Engineer: The target is a bacterial YbgC/FadM family acyl-CoA thioesterase, with this sequence: MQIRVYYEDTDTGGIVYHSNYLNFCERARSETFFQKGLSPDMPTGGFVVKKIIANYLKPAKLGDLLDVKSSLKQIKAASFILIQSVYKDDIKLFEAEIILAYINREGHPQKIEDELKEIIVSLFDG

The starting minibinder is: GRLRARRDGNRLRVELELAPEEAADPRAVLDYMSYFARQFPNVVRLEFEYDDGKITVDARFPQ

The two are predicted to dock like this:
């Protein structure tokens, strides 16, 4: 997924706020669902961030064209794990491991059944 | 909510206990994580975890 850096994404020094890498990653994983005619928000529940391990390698700046890549690391009983990276050309600027919990409408963890596992694999593994 | 912070060298640990109404909306958790990430402009690594109404942040800065 490509993202252009605009003024709103940057601090007064023209560097992308560290928080915006997390927002770019969220947009990228949601877009993967939308492009398949799906939604990360389903009648049975949705996915929420449980954990992030983020490494900030090099800054992005105003006008940069970024590429956000998402890969499936693991699917667990009630969560799945993505590695999401932000590149400018072939240079990695940011990388995060993101744990997404499957939550019912009451906000409690619920099992990812086989049909949903197959969907996640088709979206991110491949 | 309640906030505790402890710094040890180039590492900072923060624990934030959310109020019950905030903890009821898991989507607000990403907003808190983003807010903390914005507060640390020179950080090289951030670890966020949400568990049972608590956000834990572990930040690492350059030497």
């Amino acid at each position: 997924m490509q993202i252009r850096v605009y003024y709103e994404d940057t601090d007064t020094g023209g560097i992308v706020y560290h928080s915006n890498y997390l927002n770019f990653c969220e947009r990228a994983r949601s877009e993967t669902f939308f492009q398949k005619g799906l939604s990360p928000d389903m009648p049975t529940g949705g996915f929420v961030v449980k954990k992030i391990i983020a490494n900030y390698l090099k800054p992005a700046k105003l006008g940069d064209l970024l590429d956000v890549k998402s890969s499936l690391k693991q699917i667990k009983a009630a969560s799945f794990i993505l590695i999401q990276s932000v590149y400018k050309d072939d240079i990695k600027l940011f990388e995060a491991e993101i744990i997404l919990a499957y939550i019912n409408r009451e906000g409690h963890p619920q099992k990812i059944e086989d049909e949903l596992k197959e969907i996640i694999v088709s979206l991110f593994d491949g | 909510g309640r906030l505790r912070a402890r710094r040890d060298g180039n590492r900072l640990r923060v624990e934030l206990e959310l109020a019950p109404e905030e903890a009821a909306d898991p989507r607000a958790v990403l907003d808190y994580m983003s807010y903390f990430a914005r507060q640390f402009p020179n950080v090289v690594r951030l670890e966020f975890e949400y568990d049972d109404g608590k956000i834990t942040v572990d930040a690492r800065f350059p030497q």

Analyst: All structures and binding changes here are computed predictions, not measurements.

Engineer: How does the binder's affinity compare with the start if it carries E47R?

Analyst: It is predicted to be lower. E47, on the binder's third strand, rests against the target's I53. Arginine gives up that contact and brings a positive charge near the target's K51, which may be unfavourable.

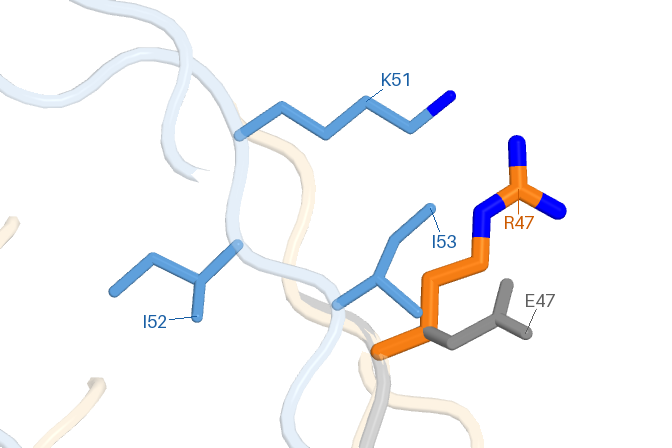
E47R beside the target's K51, I52 and I53, with the old side chain gray, the new one orange and target residues blue. The close-ups each come from a single predicted structure, whose polar contacts are dashed; a bond that most other predictions lack is treated as absent in the text.

Engineer: Does E47Y bind more or less avidly than the start?

Analyst: Less avidly, the prediction says. Tyrosine lies against the target's K51 and I53, but the binder's R38 and R45 lose their hydrogen bonds to the target's Y17 and N55.

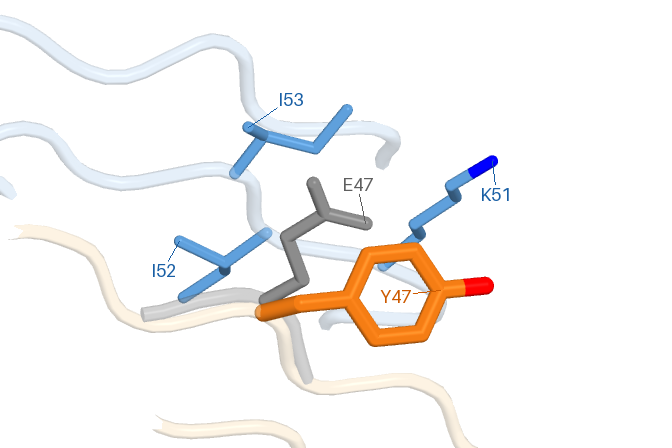
E47Y with the target's K51, I52 and I53.

Engineer: Would D51P hurt binding?

Analyst: Yes, it is predicted to hurt badly. D51, on the same strand, forms a salt bridge with the target's K50. Proline makes no stable contact, and the binder's neighbouring Y50 loses a backbone hydrogen bond to that lysine. Both the missing charge and proline's constrained backbone could contribute.

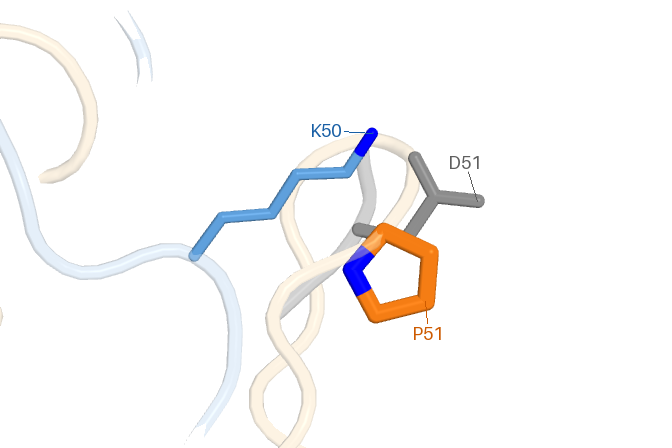
D51P with the target's K50.

Engineer: How does Y50H affect the favourability of binding?

Analyst: It is essentially unaffected in the model. Histidine keeps this strand position's backbone hydrogen bonds to the target's K50, which do not require a tyrosine side chain.

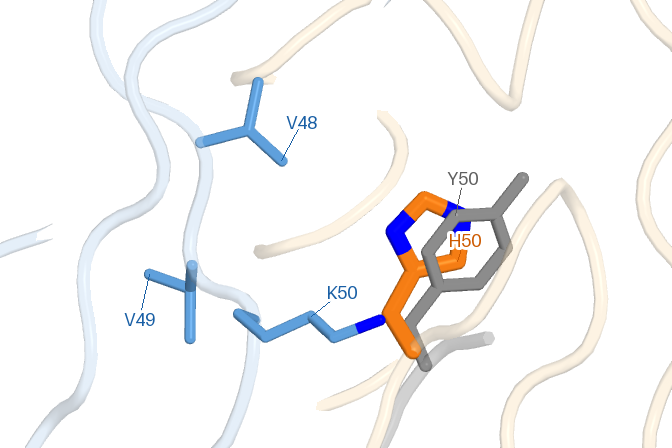
Y50H with the target's V48, V49 and K50.

Engineer: How does affinity compare with E49D?

Analyst: Predicted affinity is comparable. The binder's E49 leans on the target's K51, while the shorter aspartate only grazes K50 and K51. It keeps the negative charge, and the extra reach seems dispensable.

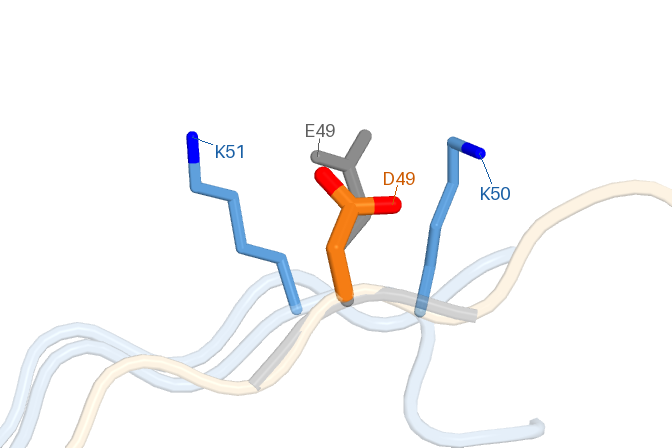
E49D with the target's K50 and K51.

Engineer: Is an E47M variant a more or less avid binder?

Analyst: It is expected to be less avid. Methionine keeps the contact with the target's I53 and adds K51. Every replacement so far removes an acid near that lysine, so charge may matter more here than added packing.

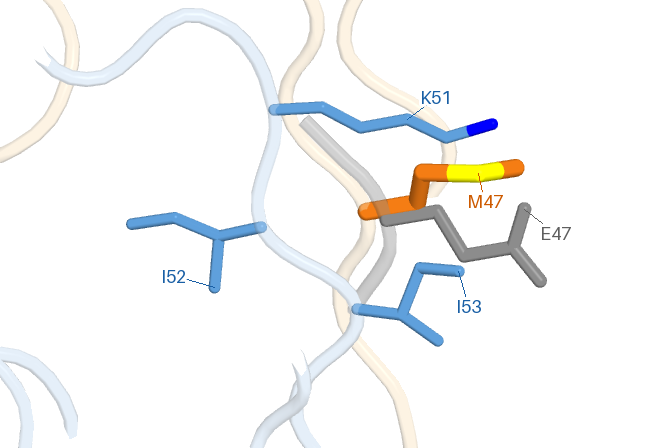
E47M with the target's K51, I52 and I53.

Engineer: Would Y50F weaken binding?

Analyst: No, it should help, according to the prediction. Phenylalanine keeps the backbone bonds to the target's K50 and settles against its V48. A ring without a polar group plausibly suits that valine better than tyrosine or histidine does. Elsewhere, the binder's V29 reaches V48 and its S34 hydrogen-bonds to the target's N23, though both also happen with histidine. This variant becomes the best design so far.

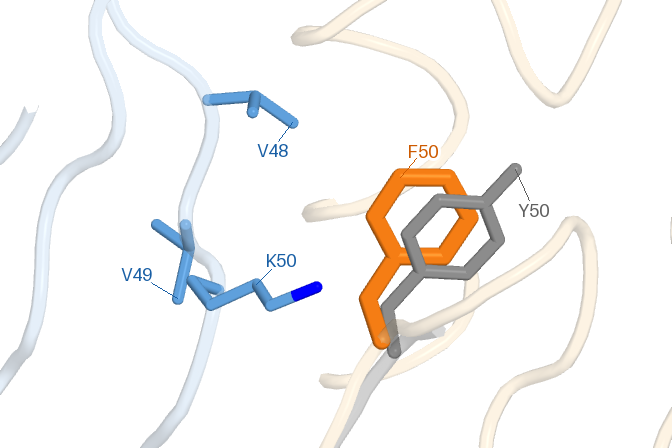
Y50F with the target's V48, V49 and K50.

Engineer: What does adding S34L do to the favourability of binding?

Analyst: The computed favourability goes up. On the binder's second helix, leucine trades serine's hydrogen bond to the target's N23 for packing against L22 and N23. Covering this partly nonpolar patch of target helix appears to be worth more than the bond. S34L is kept alongside Y50F.

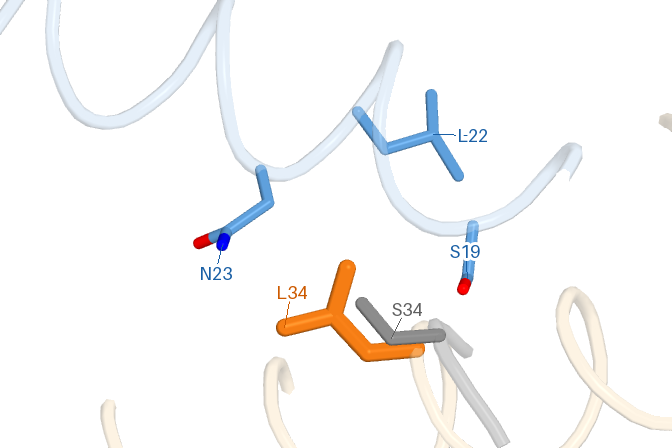
S34L with the target's S19, L22 and N23.

Engineer: How does E47R compare on this background?

Analyst: Modelled affinity is roughly that of the best design so far. Arginine again leaves the target's I53 and sits near K51, so the contacts don't explain why the earlier penalty disappears. Any preference for glutamate evidently depends on context. E47 stays.

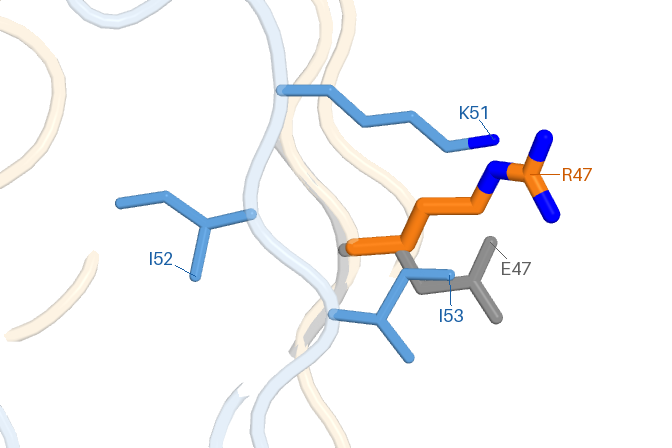
E47R with the target's K51, I52 and I53.

Engineer: Does V43A bind more or less avidly?

Analyst: More avidly, by prediction. V43, in the loop before the binder's third strand, presses on the target's H18 and Y56 and makes a backbone hydrogen bond to H18. Alanine loses that bond and only brushes them. Meanwhile the binder's M33, L34 and F48 gain contacts with the target's I52, S19 and L22, respectively. Perhaps the smaller residue lets the rest seat better. V43A joins the best design so far.

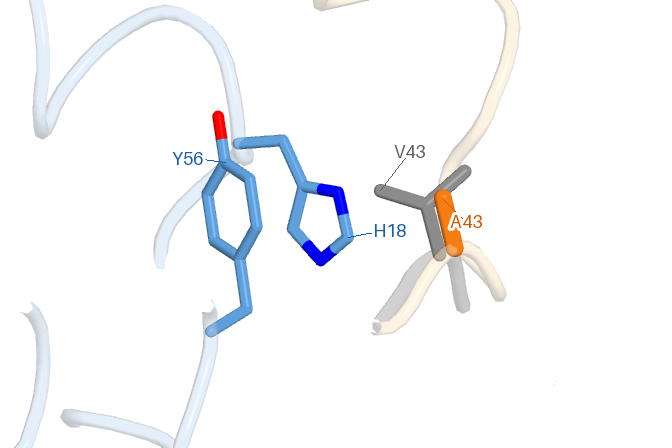
V43A with the target's H18 and Y56.

Engineer: Would L30I hurt?

Analyst: No real effect is predicted. This binder helix position switches from the target's E26 to its V49. The binder's P26 and V29 lose some contacts while its A37, R38 and E49 gain others, which may even out. L30 stays.

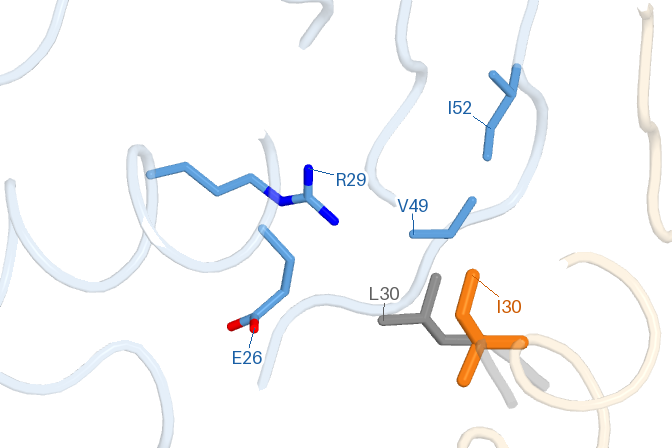
L30I with the target's E26, R29, V49 and I52.

Engineer: How does R38K affect the favourability of binding?

Analyst: It hardly moves in the model. Lysine on the binder's helix still lies against the target's Y17 but lacks arginine's hydrogen bond, suggesting that bond contributes little. R38 stays.

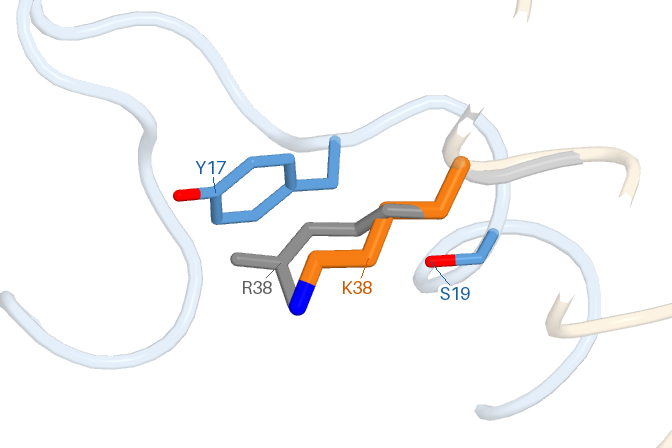
R38K with the target's Y17 and S19.

Engineer: How does affinity compare with F40N?

Analyst: It is predicted to be similar. Both side chains at this binder loop position scarcely reach the target's H18, which probably explains the tolerance. The mutation is not kept.

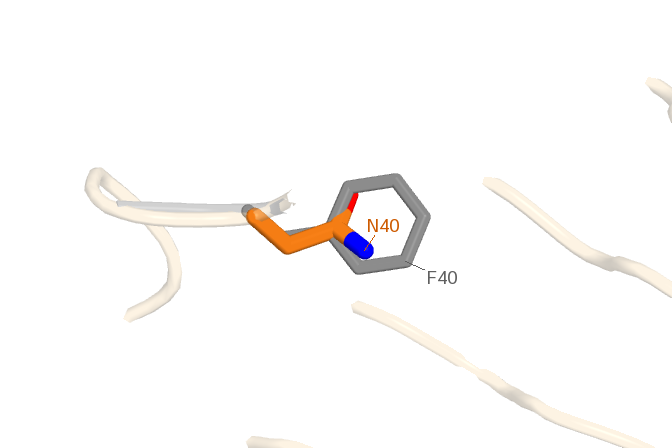
F40N, with no target residue near enough to be drawn.

Engineer: Is V29F more or less avid than the best design so far?

Analyst: Less avid, as modelled. The binder's V29 sits on the target's V48, whereas phenylalanine lies against V49 and K50. The binder's P26 also loses its hold on the target's F47, V48 and I103, so the bulky ring may displace this end of the helix.

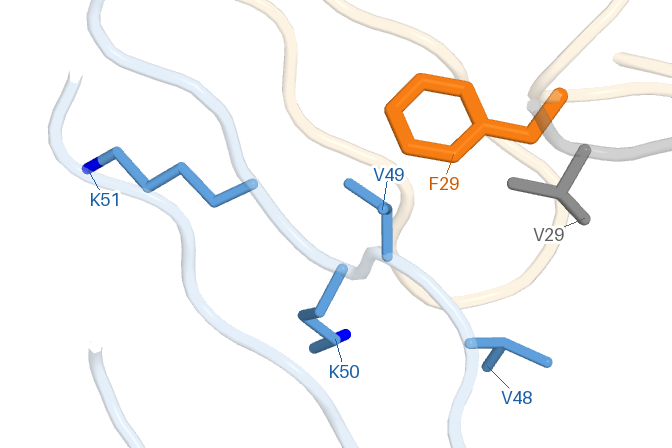
V29F with the target's V48, V49, K50 and K51.

Engineer: Would L46N hurt binding?

Analyst: Probably not, as the prediction is about level. Asparagine preserves the binder strand's backbone pairing with the target's A54 and its contact with Y56, and adds a hydrogen bond to that tyrosine. The bond may offset the loss of hydrophobic surface. L46 stays.

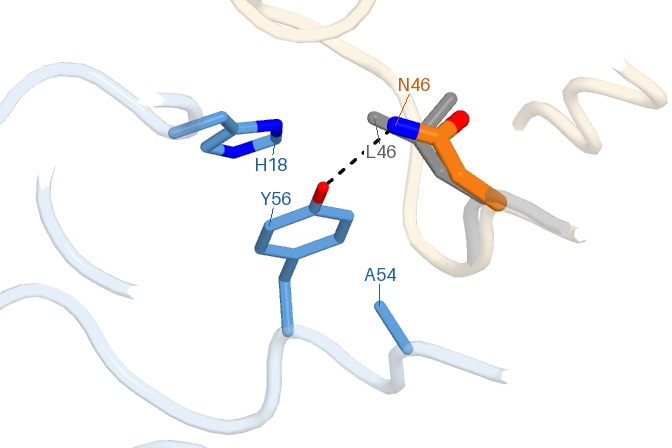
L46N with the target's H18, A54 and Y56.

Engineer: What does A37V do to the favourability of binding?

Analyst: It falls sharply in the prediction. A37, on the binder's helix, sits against the target's S19. Valine also reaches H18 and L22, but the binder's R38 comes away from the target's Y17, and its L30 from E26. A branched side chain probably crowds this spot and shifts the helix.

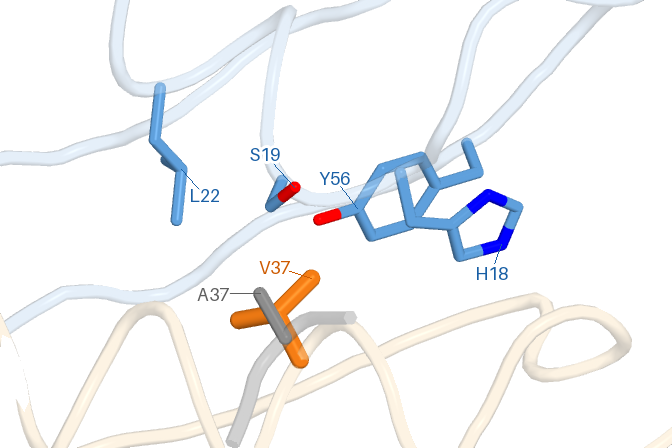
A37V with the target's H18, S19, L22 and Y56.

Engineer: Which design is best overall?

Analyst: The one combining Y50F, S34L and V43A, predicted to bind far better than the start, with a confidently modelled interface: GRLRARRDGNRLRVELELAPEEAADPRAVLDYMLYFARQFPNAVRLEFEFDDGKITVDARFPQ

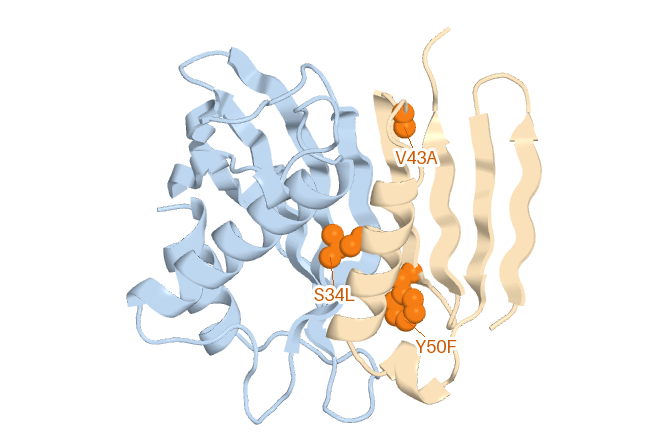
The whole complex, with the target pale blue, the binder pale orange and the side chains changed from the start as orange spheres.

Engineer: What does this target want from a binder?

Analyst: The predictions favor a strand whose positions 44, 46, 48 and 50 pair through the backbone with the target's Y56, A54, I52 and K50. On that strand they favor phenylalanine at 50 against the target's V48 and aspartate at 51 beside its K50. Glutamate at 47 is the safest choice tried, though its advantage depends on background.

They also favor a helix presenting nonpolar side chains: the binder's P26 and V29 by the target's V48, M33 by V49 and I52, and L34 by L22. Small alanines suit binder positions 37 and 43, while 30, 38, 40, 46 and 49 tolerate the replacements tried. The predictions argue against proline at 51, valine at 37 and a bulky ring at 29, and against assuming that a side chain touching more of the target will bind better.